User: How can a minibinder grip a surface that mixes exposed aromatic rings, acidic side chains and open backbone groups? The target is a pentapeptide repeat-containing protein from Cyanophyceae.

Target sequence: MNDSKRELTEITVKELLRRYAAGERDFSYVAIDDLHEKLPRGVDLSSINLERSGLNVDFSGCIVRKANLRYTIWHFWKWENADFSDSDFTGINNISSCIFTRCNFSYTNWEEADLLQSTFEDCDLTGASFDNARLTEVDFYG

Starting binder: GLSKVEKFIPYFLDVVAKLIDLAEKGEKEEARKLIREFRGELRKVLKELSKEEFYELLRMYMEDYKEEYKKFVDIVFEVQ

Modelled complex:
């Protein structure tokens, strides 16, 4: 049984950005969506800790290096031109299919990740580890 | 004509209805198969969506059919 049923704290993109700008990095166990306010292109959220969070946010064009995304819950996403280099995706749980295009995933850890039916198109996967990842029907193009 | 998202909505709602029935009957393997089939169809749609169409789909899940999507997610976790 996945522990994803825990109580997540709902926060807005505005609140995330304010707290990050104030120096906060621990955003574990949050639920974030961007229906009402999108992340600005080029925003830098490097070193953010999103461990065990529920993510419904478009990171396209964002810089998210060295981030902790361990055991996050992903609904369905189409991200383009995002930089996640050196980030940790251990144990992510993909609720629906995700499509990543021209993203930098170099030196990322996807150990135990459930990537069922996701697509990586023209992504940089240099040094990425998929040890024990579930790659059933994952497409890698480019 | 209907947008790609508008055409997808009836399919999504049909899948949720079937999953609710399967979950109530304890038919976990059948529910898993339907979820996998749905994910495959969603992937095909996502590949074809413009940015505007993608946010239309996101609004469907987060506002217009929020309760149906919540049920879908709950069943996914129940049968995994």
């Amino acid at each position: 049984m996945n522990d994803s049923k825990r109580e997540l704290t709902e926060i807005t993109v505005k609140e995330l950005l304010r707290r990050y700008a104030a120096g906060e990095r621990d955003f574990s166990y949050v639920a974030i969506d961007d229906l009402h306010e999108k992340l600005p292109r080029g925003v830098d959220l490097s070193s953010i800790n999103l461990e065990r969070s529920g993510l419904n946010v478009d990171f396209s064009g964002c810089i998210v290096r060295k981030a902790n995304l361990r055991y996050t819950i992903w609904h369905f996403w189409k991200w383009e031109n995002a930089d996640f280099s050196d980030s940790d995706f251990t144990g992510i749980n993909n609720i629906s299919s995700c499509i990543f295009t021209r993203c930098n995933f170099s030196y990322t850890n996807w150990e135990e990740a459930d990537l069922l039916q996701s697509t990586f198109e023209d992504c940089d996967l240099t040094g990425a580890s998929f040890d024990n990842a579930r790659l059933t029907e994952v497409d890698f193009y480019g | 004509g209907l947008s790609k998202v508008e055409k997808f909505i009836p399919y999504f709602l049909d899948v949720v209805a079937k999953l609710i029935d399967l979950a109530e009957k304890g038919e976990k393997e059948e529910a898993r198969k339907l979820i996998r089939e749905f994910r495959g169809e969603l992937r095909k749609v996502l590949k074809e969506l413009s940015k505007e169409e993608f946010y239309e789909l996101l609004r469907m899940y987060m506002e217009d059919y929020k309760e149906e999507y919540k049920k879908f997610v709950d069943i996914v976790f129940e049968v995994q």

Reply: It has to cover greasy patches without stranding the polar groups nearby. All structures and binding effects here are computed, not measured. Each step alters the template, the best binder so far, and is judged against it.

User: How does R39T/R43T/L49E/L57V fare?

Reply: It scores below the template, with no reliable binding geometry. The binder's two arginines reach target backbone around N94 and Q117, and R43 also pairs with target D139. Threonine is probably too short for this, though four changes share the result.

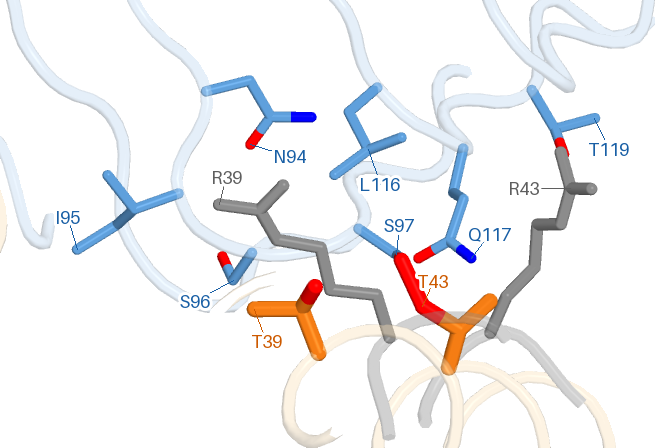
R39T and R43T near target N94, I95 and Q117, with old side chains gray, new ones orange and target residues blue. In every panel, a dashed line is a polar contact in that particular model; the discussion ignores those that don't recur across predictions.

User: And E63I/F77W?

Reply: This also scores below, and its placement is uncertain. Isoleucine cannot make E63's hydrogen bond to target H36, and tryptophan may crowd the spot where F77 meets target I73, N93 and I95.

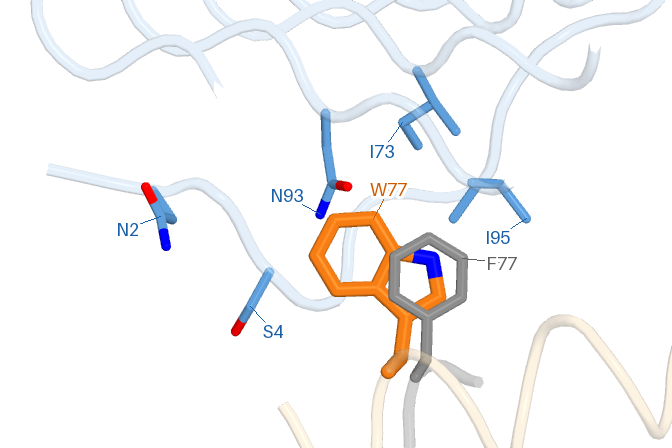
F77W beside target I73, N93 and I95.

User: What about L46I/F54L/L58R?

Reply: It scores above and becomes the template. On helix 3, L58 only leans against target L35 and N56, whereas R58 forms a salt bridge with target D34, hydrogen-bonds to N56 and touches F76. I46 and L54 shift from target F76 toward I99 and K78, respectively. The new polar bonds plausibly help, but no change is isolated.

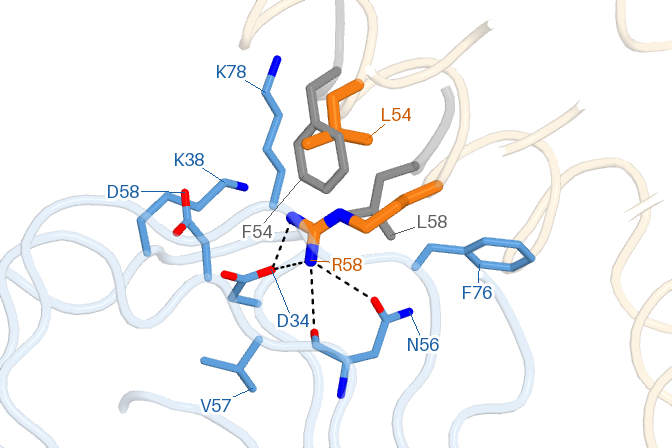
L58R and F54L among target D34, N56, F76 and K78.

User: Does K51D/L57A matter?

Reply: It scores level with the template, which stays. Binder position 51 trades a salt bridge with target D58 for one with target R41, perhaps an even exchange. Neither leucine nor alanine at 57 holds a steady contact here.

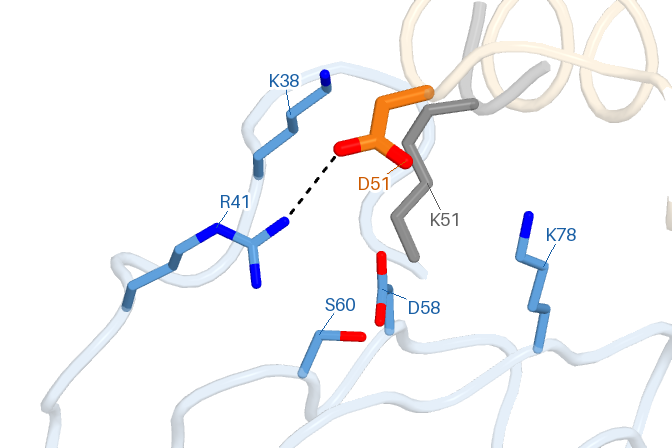
K51D near target R41, D58 and S60.

User: What of I46Q/L49Q/Y55Q?

Reply: The three glutamines score below the template. Q46 adds a hydrogen bond to target S97's backbone, and Q49 keeps its backbone bond to target K78. Q55, however, loses the tyrosine's hold on target K38 and D58. Giving up nonpolar surface may cost more than the added bond returns.

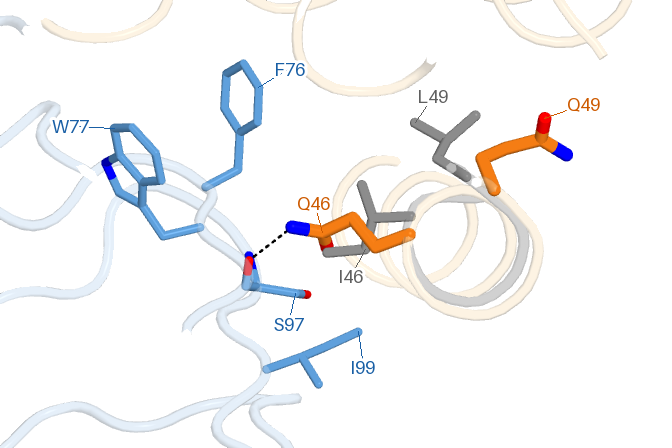
I46Q and L49Q near target W77, S97 and I99.

User: And R58K/Y61L/F77Y?

Reply: The score is about even, so the template stands. K58 still pairs with target D34 and bonds to N56, suggesting lysine can do arginine's main job. L61 picks up target F76, while Y77 keeps target I73 and I95 but loses N93.

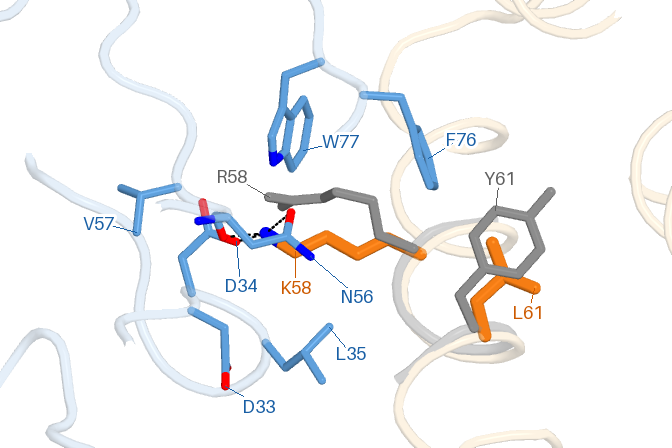
R58K and Y61L beside target D34, N56 and F76.

User: How about R43F/I46F/Y55G?

Reply: It scores far below, with no dependable placement. Phenylalanine cannot replace R43's bonds to target backbone, T119 and D139. F46 adds bulk near target I99, and glycine both removes a contacting ring and tends to weaken a helix.

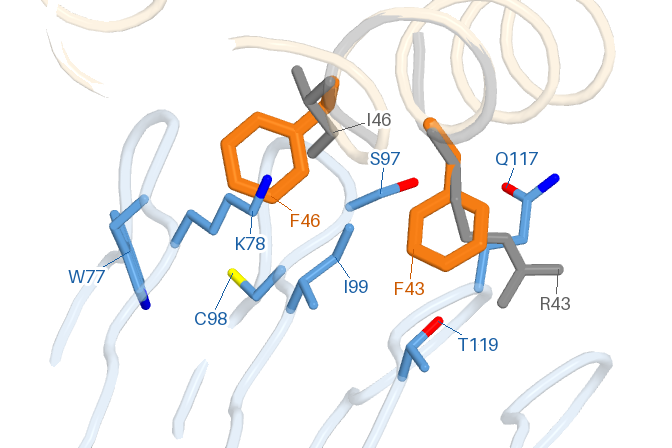
R43F and I46F laid onto the template's pose, near target I99, Q117 and T119.

User: What happens with R39F/L42M/F72M?

Reply: That set scores below the template. F39 rests against target I95 and S96 but gives up the arginine's bonds to the backbone of target N94 and L116. M42 moves from target S96 to F76, and M72 lets go of target I95. Either loss could be responsible.

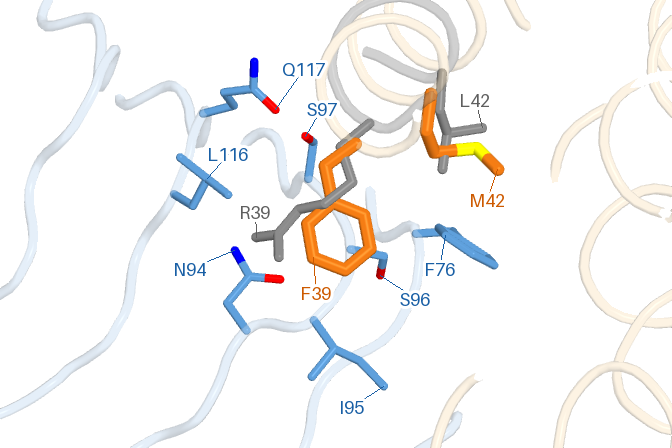
R39F and L42M near target F76, N94, I95 and L116.

User: And R43L/F72A/Q80N?

Reply: It lands far below the template, and the complex is poorly defined. Leucine offers nothing to R43's polar partners, and alanine removes the ring lying against target I95. Binder Q80 only grazes the target, so it seems the least likely cause.

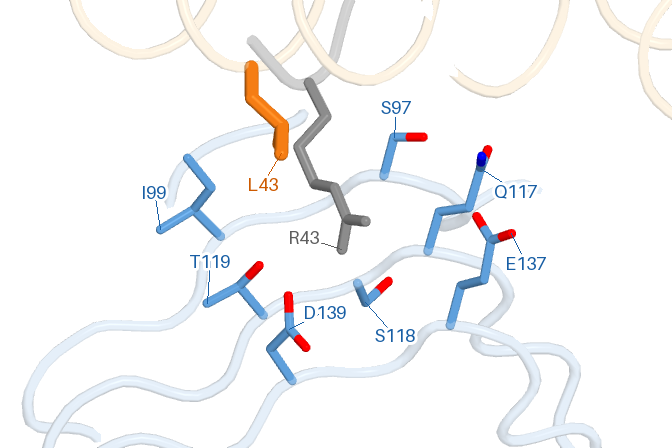
R43L facing target Q117, T119 and D139.

User: What does R43K/F77L do?

Reply: It scores above, and both changes carry forward. K43 keeps the salt bridge to target D139 and the bonds to T119 and Q117's backbone, while dropping those to S118 and E137. L77 meets the same target residues as phenylalanine. The contacts don't explain the gain.

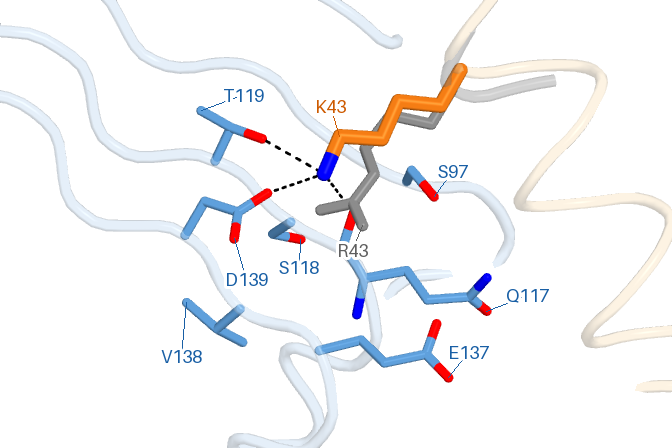
R43K beside target Q117, T119 and D139.

User: How does I46Y/M62T compare?

Reply: The pair scores below the new template. Y46 touches more than isoleucine does, adding target F76 and I99 and a bond to W77's backbone, and T62 moves from target D33 to L35. Meanwhile binder K47 loses target I99, so the large ring may be displacing a neighbor.

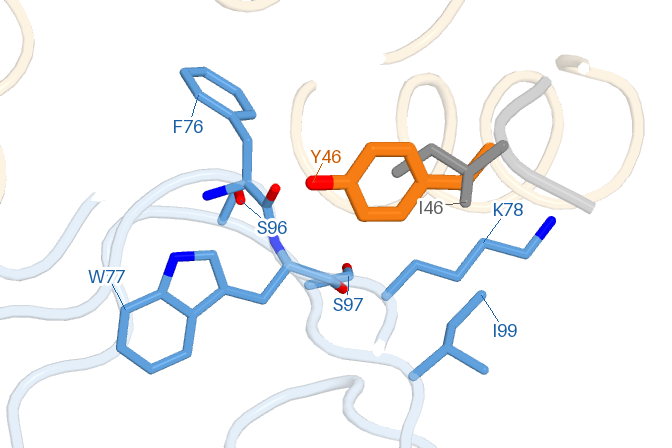
I46Y among target F76, W77 and I99.

User: And I46L/L54F/R58L/M62Q?

Reply: Its score falls far below the template's. Three of these changes restore starting residues. L58 retains only target W77, losing the D34 salt bridge and the N56 bonds. Q62 bonds to target N56 instead, and F54 adds target W77, but apparently neither compensates.

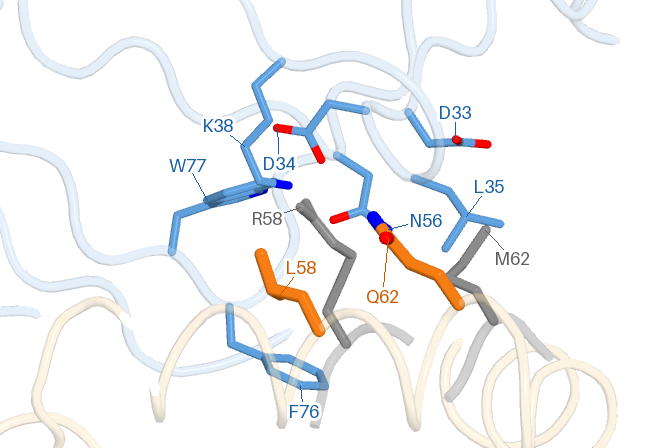
R58L and M62Q near target D34, L35 and N56.

User: What about K47Y/Y55L/Y61M/M62A?

Reply: This one scores above and takes over as template. Y47 keeps target I99 and adds a hydrogen bond to target E121, using both ring and hydroxyl. L55 leaves target K38, D58 and F76 for nonpolar L35, M61 stays on target W77, and A62 withdraws from target D33. Smaller side chains may let helix 3 settle better, though the four share the credit.

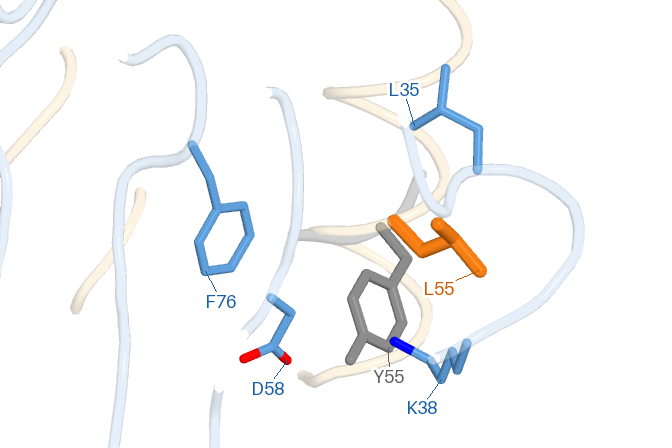
Y55L near target L35, K38, D58 and F76.

User: How does R58M/E63M/Q80Y do?

Reply: It scores below. M58 covers target L35, F76 and W77 but cannot bond to D34 or N56. M63 loses the hydrogen bond to target H36, and Y80 swaps bonds to target N93 and D114 for contact with L116 and R134. All three exchange polar bonds for packing, which seems a poor trade here.

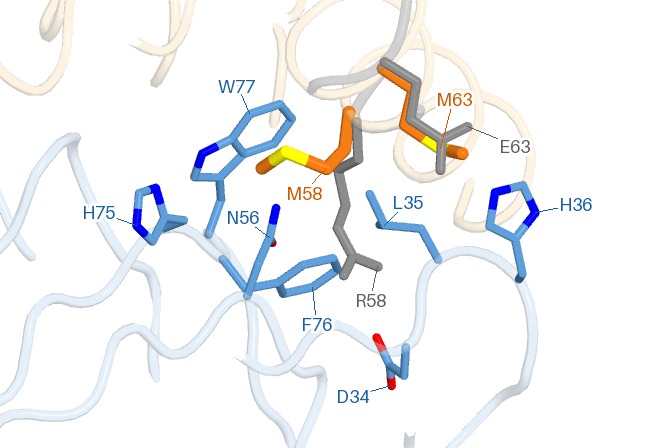
R58M and E63M beside target D34, H36 and N56.

User: And R58V/E63M?

Reply: That scores far below the template. V58 reaches only target L35 and F76, and M63 again lacks the H36 bond. The steeper fall suggests valine fills the site less well than methionine, although Q80Y is also absent.

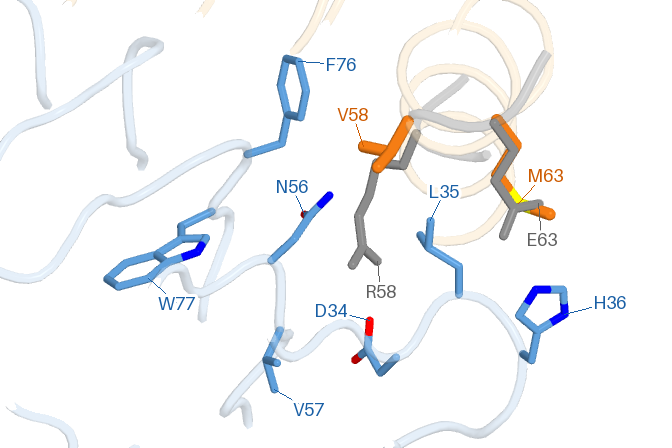
R58V and E63M near target L35, H36 and F76.

User: What about R58Y/R59T?

Reply: It scores far below as well. Y58 hydrogen-bonds to target N56 and touches L35 and F76, but loses D34 and W77. Binder position 59 hardly meets the target either way, so the missing arginine at 58 is the likelier cause.

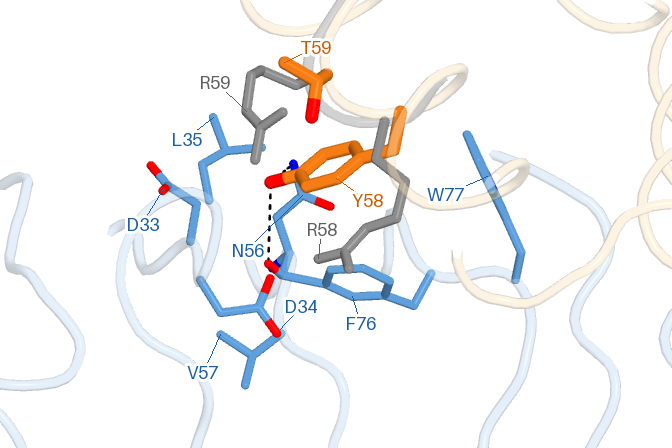
R58Y and R59T near target D34, L35 and N56.

User: And R39K/K43H/R59E?

Reply: The template scores above this variant and stays. K39 keeps the bond to target N94's backbone but loses I95's. H43 bonds to target S97, T119 and Q117 yet forms no salt bridge with D139, suggesting that charge matters there. E59 remains peripheral.

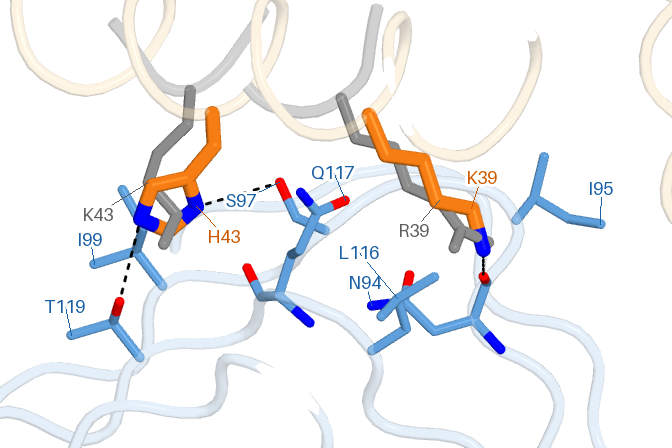
K43H and R39K near target N94, I95, Q117 and T119.

User: Which design is best overall?

Reply: The one combining L46I/F54L/L58R, R43K/F77L and K47Y/Y55L/Y61M/M62A. It scores far above the start, with a confidently predicted interface.

Final binder: GLSKVEKFIPYFLDVVAKLIDLAEKGEKEEARKLIREFRGELKKVIYELSKEELLELRRMMAEDYKEEYKKFVDIVLEVQ

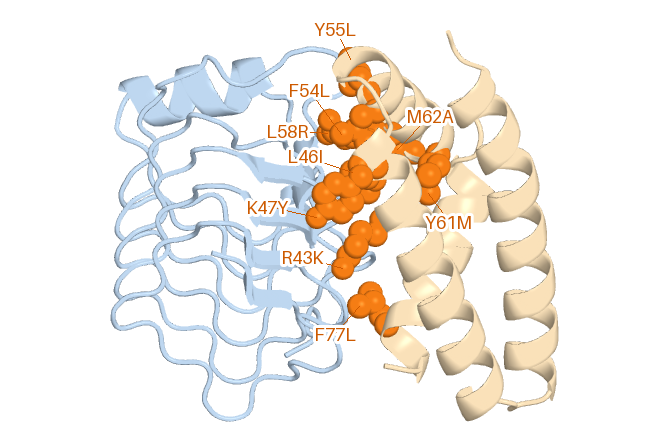
The whole final complex, with the target pale blue, the binder pale orange and side chains that differ from the start as orange spheres.

User: So what does this target want?

Reply: The predictions favor long, positively charged side chains at two binder positions: lysine or arginine at 43, facing target D139 and T119, and arginine or lysine at 58, facing target D34 and N56. The best design also keeps R39 for the backbone of target N94 and I95, R36 for target E137 and E63 for target H36.

Between these anchors, they favor medium-sized nonpolar residues at binder 46, 54, 55 and 61, covering target L35, F76, W77 and I99. Binder F72 and L77 cover target I95, and Y47 reaches target E121.

Avoid uncharged replacements at 43 or 58, and be wary of large rings at 46 or of losing R39 or F72. Since every step combines changes, these preferences are inferred from patterns across variants.